Target, Maturase K from Rotaria (possibly a single domain): MCSALECLTLHWSDLELLLEHSSSPWPFVRQLNIRLKPRTNFPSASLIKQLPTNKAFPQLQYLSFSERRFSLDPPKPLATWILLCFDALVSSSSKFIILHVNRCYVTYRSFPLTSRDILLTLLTEHVRSRSDHYSSSKIVIDENEEIIIWL

Starting design, a 76-residue minibinder: MSLEDYELISIIAPNEEIRKIAEEQVKEGKSSLEKAVSPPSKARVNDGEELYLQKVRGKDKDGKEFEVFLLMKKKN

Here is the predicted structure of the unmutated complex.
Amino acid sequence: MCSALECLTLHWSDLELLLEHSSSPWPFVRQLNIRLKPRTNFPSASLIKQLPTNKAFPQLQYLSFSERRFSLDPPKPLATWILLCFDALVSSSSKFIILHVNRCYVTYRSFPLTSRDILLTLLTEHVRSRSDHYSSSKIVIDENEEIIIWL
Amino acid sequence: MSLEDYELISIIAPNEEIRKIAEEQVKEGKSSLEKAVSPPSKARVNDGEELYLQKVRGKDKDGKEFEVFLLMKKKN
Repeated sequence: MCSALECLTLHWSDLELLLEHSSSPWPFVRQLNIRLKPRTNFPSASLIKQLPTNKAFPQLQYLSFSERRFSLDPPKPLATWILLCFDALVSSSSKFIILHVNRCYVTYRSFPLTSRDILLTLLTEHVRSRSDHYSSSKIVIDENEEIIIWL
Repeated sequence: MSLEDYELISIIAPNEEIRKIAEEQVKEGKSSLEKAVSPPSKARVNDGEELYLQKVRGKDKDGKEFEVFLLMKKKN
């Protein structure tokens, strides 16, 4: 038994296979770091919704995505996907506290746009509109485009 | 790490147990800040403050590594 595993890091495709073939949960995993292959589709919200459940990771509090290149030109498609993930996670878990998306773009040279401010506004408006429970939440986007929704 | 140029505002951690361990290590000036994964980066936060984010690595009592983000304000 890999009984003390609290942090699991794997590619999304491997996670899909793990969920498809496993009938029992991983009760100690609290942090799940998902590596996304370039040019793959965004993980579906329906699969994301299953992650913090008794069928998968009932203790899940922290979910991160990395390695896929996310465009901020325009920022709305990324915002939409992040918010679908947020809605899915909070609808299925009261324990969930952090959604983290790690930027994959090395260069952003085509426009002098403040895409971070637009993304921050889109995320903030949605999270704030969902419930007064999230009035103290923090949404952080740094200059390296680490994107964190912290409840 | 002493955080001489920055005031710690919050610690973003994967769970409450790790957050408490990291908080104690920052108070004691210990190891997790000595293992900064990256330099502080300027961050935009939804409450309007301009803050700094830094990923740091530390070890718990059993020697297991963890990573957290420090959310900090630059001292005047």

The target site spans a strand surface that includes Ile98, His100, Lys138 through Asp142, Glu146, Ile148 and Trp150, with helical Asp117, Thr124 and Arg128 alongside. All structures here are computer models, and the binding effects are predicted from them, not measured. Every mutation is in the binder, made on the best design so far, called the parent.

## Position 49

Q: What does E49S, in the binder's third strand, do?

A: Predicted affinity increases greatly, and this design becomes the parent. Neither Glu49 nor Ser49 holds a steady contact with the target, so direct contacts do not explain the gain.

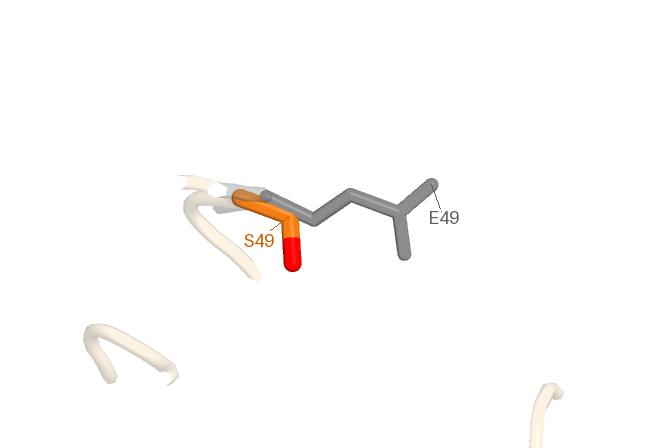
E49S, with no target residue close enough to draw; close-ups show old side chains in gray, new ones in orange and target residues in blue. Only one of the repeated predictions is pictured each time, with dashes for its possible hydrogen bonds; a bond that most other predictions lack is treated as absent in the text.

## Position 12

Q: How does I12F, in the first strand, fare?

A: It scores far below the parent. Ile12 nestles against the target's Ile98, Ile148 and Trp150. Phe12 trades Ile98 for Val140, and binder Leu71 loses Trp150. The ring may be the wrong shape for this hydrophobic patch.

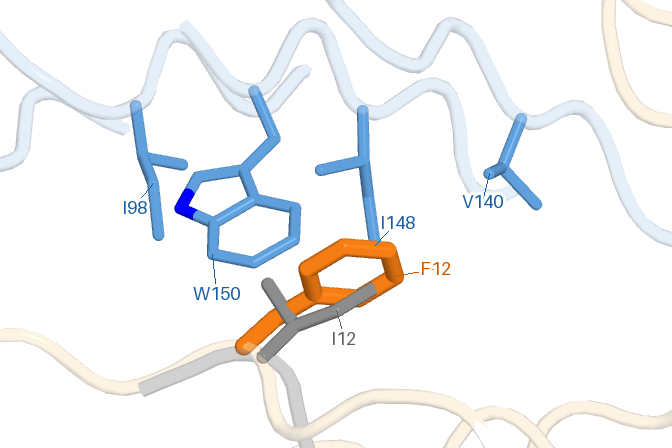
I12F with target Ile98, Val140, Ile148 and Trp150.

## Position 53

Q: What about L53Q, in the third strand?

A: Predicted affinity decreases sharply. Leu53 rests against the target's Asp142 and Glu146, whereas Gln53 hydrogen-bonds to Asp142. Packing also shifts at binder Ser10, Ser41 and Leu71. The new bond apparently cannot replace leucine's nonpolar fit.

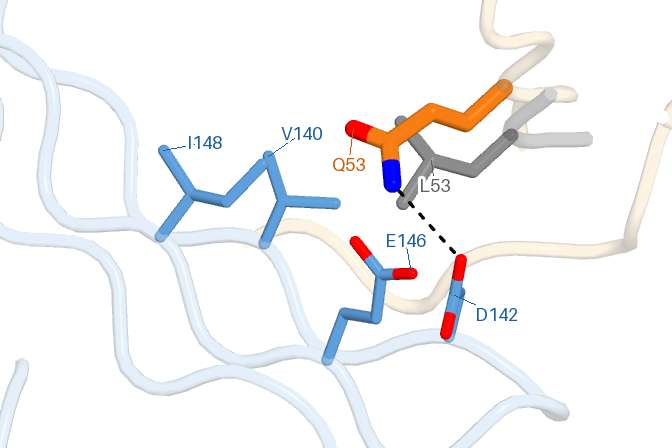
L53Q with target Val140, Asp142, Glu146 and Ile148.

## Positions 42 and 69

Q: What happens with K42V in the second strand and F69R in the fourth?

A: The pair scores far below the parent, and the binder adopts a different pose. Lys42's backbone bonds to the target's Glu143 vanish, with Val42 only grazing Ser137. Arg69 forms a salt bridge to Glu146, replacing Phe69's packing against His100, Glu146 and Ile148. Either mutation could be responsible.

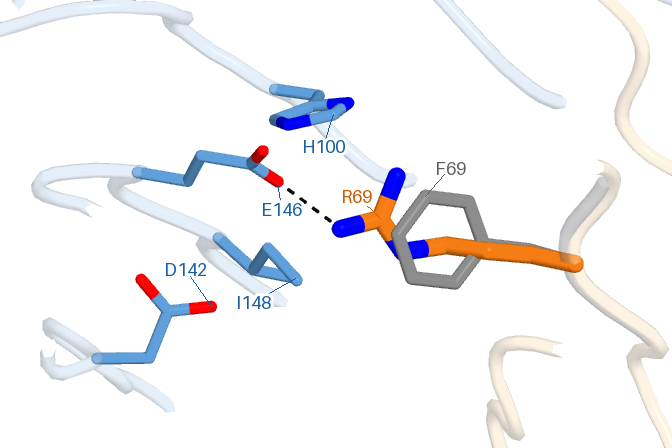
F69R with target His100, Asp142, Glu146 and Ile148, the old binder overlaid on the new pose.

## Positions 42 and 43

Q: How do K42L and A43L affect the second strand?

A: Predicted affinity decreases steeply, and no reliable pose emerges. In the parent, Lys42 bonds to the target's Glu143 and Ala43 sits against Asp142. Leucines may crowd this polar edge, though their effects cannot be separated.

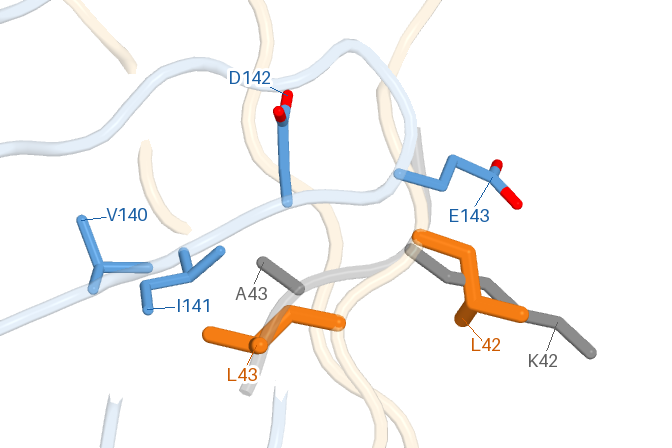
A43L and K42L overlaid on the parent's pose, with target Val140, Ile141, Asp142 and Glu143.

## Positions 34 and 46

Q: What follows from the loop mutations E34L and N46S?

A: The design scores above the parent and replaces it. Position 34 has no steady target contact either way. Ser46 keeps Asn46's packing on the target's Thr124 and Ile139 and its hydrogen bonds to Ile139. It gives up Ser137 and Lys138, while its backbone gains a bond to Arg128. Neither mutation can take sole credit.

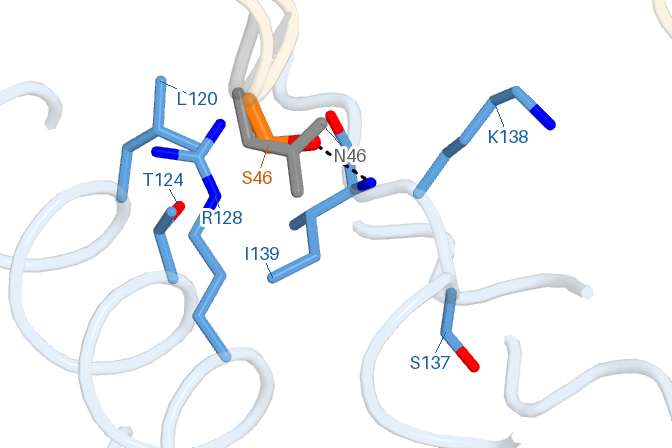
N46S with target Thr124, Arg128, Ser137, Lys138 and Ile139.

## Positions 57 and 69

Q: What do R57K, in the third strand, and F69K do?

A: Together they bring a large decrease in predicted affinity. Position 57 stays clear of the target. Lys69 still touches Ile148 but loses His100, and both it and binder Lys55 form salt bridges with Glu146. Binder Leu53 and Leu71 lose packing. Charge pairing seems a poor substitute for the ring, though R57K may contribute.

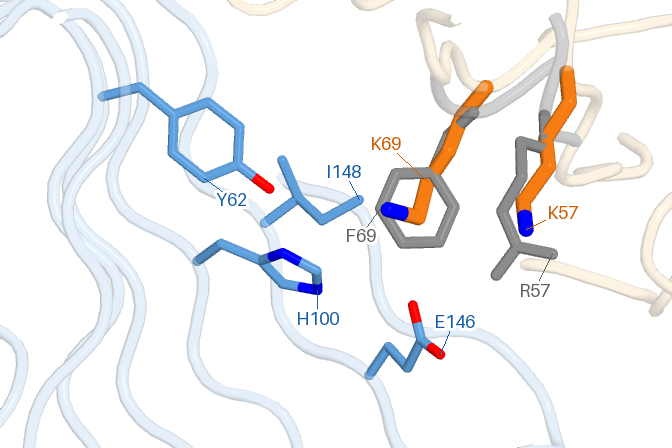
F69K and R57K with target Tyr62, His100, Glu146 and Ile148.

## Positions 15 and 44

Q: What about N15S in a loop and R44K in the second strand?

A: Predicted affinity is essentially unchanged, so the parent stays. Asn15 leans on the target's Arg30, while Ser15 just brushes Gln61. Lys44 preserves Arg44's salt bridge to Asp117 and backbone bond to Ile141, suggesting either positive side chain can serve.

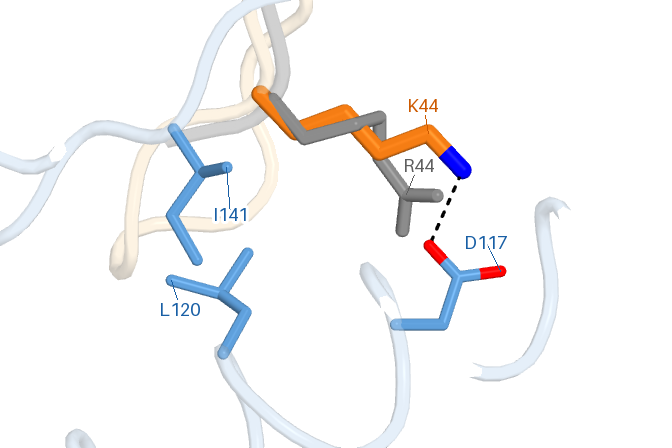
R44K with target Asp117, Leu120 and Ile141.

## Positions 44 and 46

Q: And R44K combined with S46N?

A: This scores about level with the parent, which is retained. Lys44 again keeps the same contacts. Asn46 regains the target's Ser137 and Lys138 while holding the Arg128 bond, so that bond does not require serine. This hints that E34L mattered earlier, without proving it.

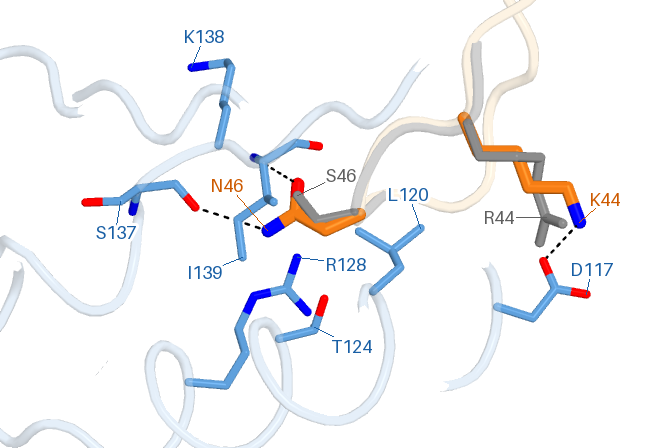
S46N and R44K with target Asp117, Thr124, Arg128, Ser137, Lys138 and Ile139.

## Positions 47 and 71

Q: How do D47T in a loop and L71F in the fourth strand fare?

A: They score far below the parent, with no dependable pose. The parent's Asp47 only skims the target's Arg128, while Leu71 lies against Trp150. A ring may not fit there, but D47T could also be at fault.

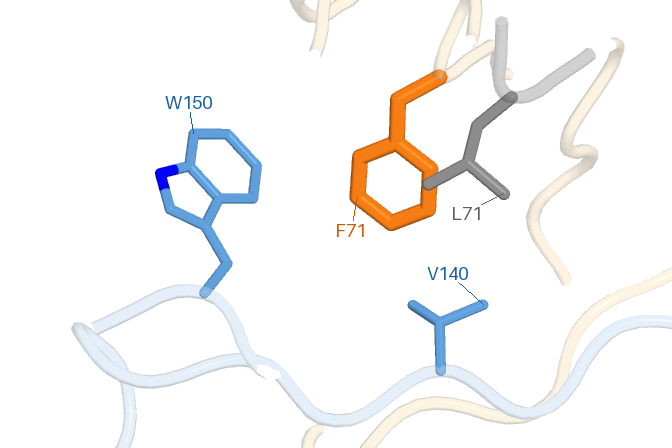
L71F with target Val140 and Trp150.

## Position 12 again

Q: What does I12R do?

A: Predicted affinity decreases sharply, and the model finds no convincing placement. Arginine would bring a long, charged side chain to the target's Ile98, Ile148 and Trp150, probably a costly place to bury it.

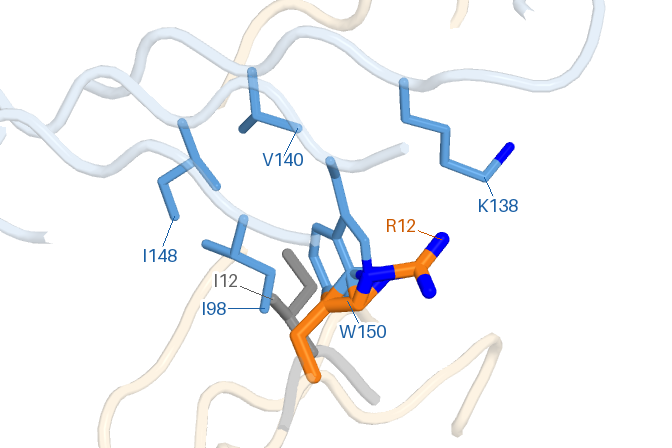
I12R with target Ile98, Lys138, Val140, Ile148 and Trp150.

## Position 46 alone

Q: What is the effect of S46M?

A: The design scores far below the parent. Met46 extends its packing to the target's Val127, Arg128 and Lys138, but loses serine's side-chain hydrogen bond to the Ile139 backbone. Binder Leu71 also shifts from Trp150 to Val140. Serine and asparagine both make that bond, so it may matter more than extra packing.

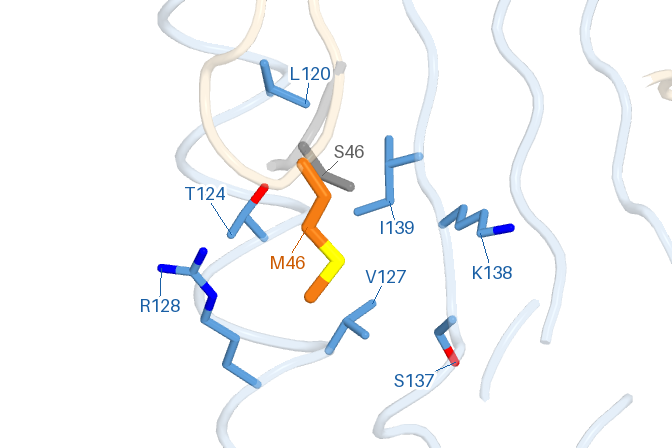
S46M with target Thr124, Val127, Arg128, Lys138 and Ile139.

## Positions 31 and 69

Q: What happens with the loop mutation S31P plus F69M?

A: A large decrease in predicted affinity follows. Position 31 has no steady target contact before or after. Met69 keeps the target's His100 and Ile148 but drops Glu146, which pairs with binder Lys55, and Leu71 loses Trp150. Methionine may fill the space less well, or proline may strain the loop.

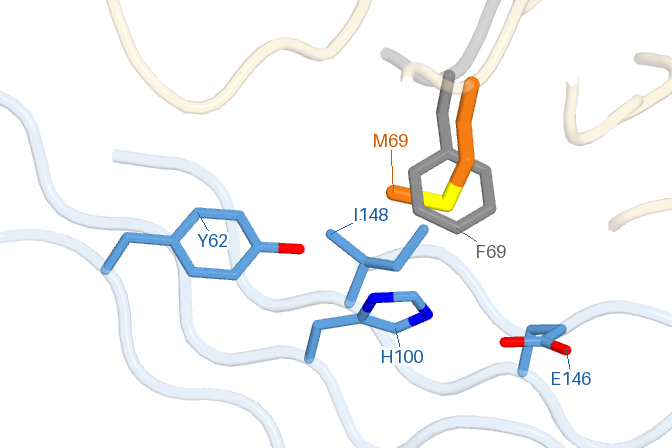
F69M with target Tyr62, His100, Glu146 and Ile148.

## Position 42 alone

Q: How does K42H fare?

A: It scores far below the parent. Lys42's packing and backbone bonds with the target's Glu143 disappear, and His42 instead bonds through its backbone to Thr9, outside the site. Lysine may help align the strand along this acidic edge.

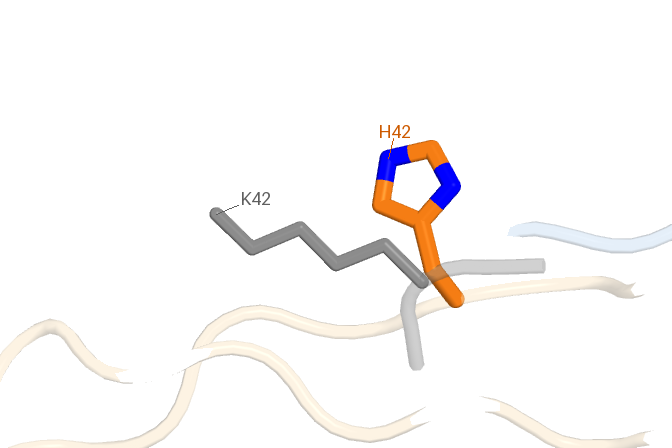
K42H, the old binder overlaid on the new pose, with no target residue close enough to draw.

## Positions 15 and 71

Q: What about N15A with L71Y?

A: Predicted affinity decreases greatly, and the pose becomes uncertain. The mutations replace Asn15, beside the target's Arg30, and Leu71, beside Trp150. Since the design with Ser15 held its level, the bulky tyrosine is the likelier cause, though it is not tested alone.

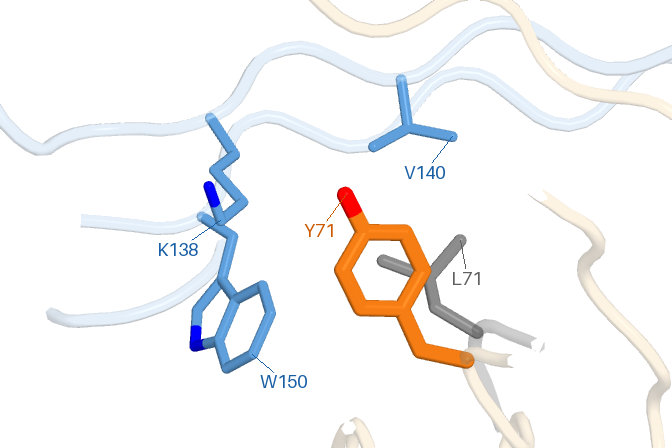
L71Y with target Lys138, Val140 and Trp150.

## Positions 12 and 69

Q: What do I12E and F69Y do together?

A: The result scores far below the parent. Glu12 keeps the target's Ile98 and Trp150, adds Tyr62 and hydrogen-bonds to His100. Tyr69 hydrogen-bonds to Glu146. Both lose Ile148, and binder Ser46 loses its Arg128 bond. The polar gains apparently fail to offset the lost hydrophobic cover.

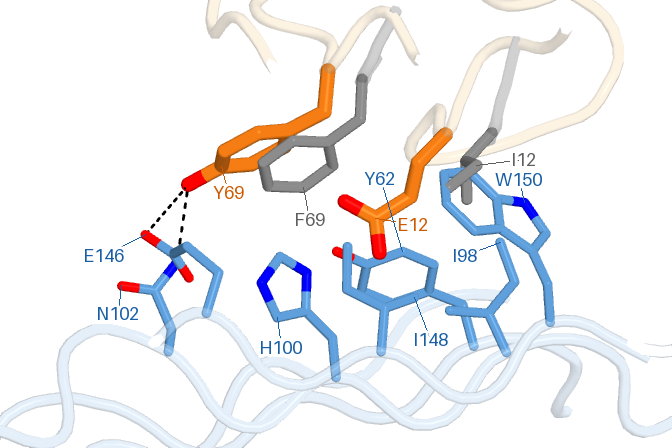
I12E and F69Y with target Tyr62, Ile98, His100, Glu146, Ile148 and Trp150.

## Positions 35 and 61

Q: What comes of the loop mutations K35D and K61P?

A: Predicted affinity holds about steady, and the parent stays. Neither position makes lasting contact with the target before or after, which fits the neutral result.

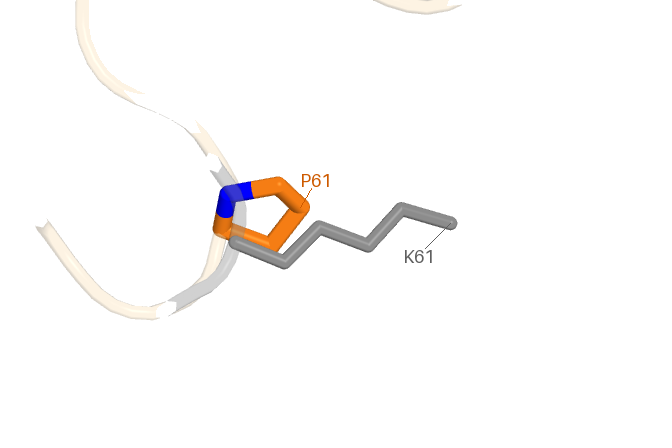
K61P, with no target residue close enough to draw.

## What this target wants

The best design carries E49S, E34L and N46S. It scores far above the start, with a confidently predicted interface.

Final sequence: MSLEDYELISIIAPNEEIRKIAEEQVKEGKSSLLKAVSPPSKARVSDGSELYLQKVRGKDKDGKEFEVFLLMKKKN

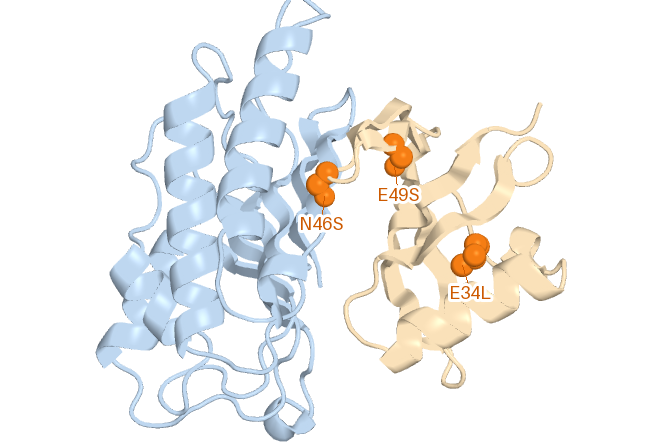
The final complex, with the target in pale blue, the binder in pale orange and side chains changed from the start as orange spheres.

The predictions favor a binder whose residues 42 to 46 pair backbone to backbone with the target's Glu143, Ile141 and Ile139. Along that stretch they favor keeping Lys42 and Ala43, arginine or lysine at 44 facing target Asp117, and a small hydrogen-bonding serine or asparagine at 46. They also favor binder Ile12, Leu53, Phe69 and Leu71 covering the surface around target Ile148 and Trp150, though the evidence at 43, 69 and 71 comes only from paired mutations.

Away from the interface, Ser49 is favored for reasons the contacts leave open, and Leu34 may help. The changes to avoid, by these predictions, are rings at 12 or 71, methionine at 46, and polar or charged replacements for the hydrophobic residues, even when they add a hydrogen bond or salt bridge.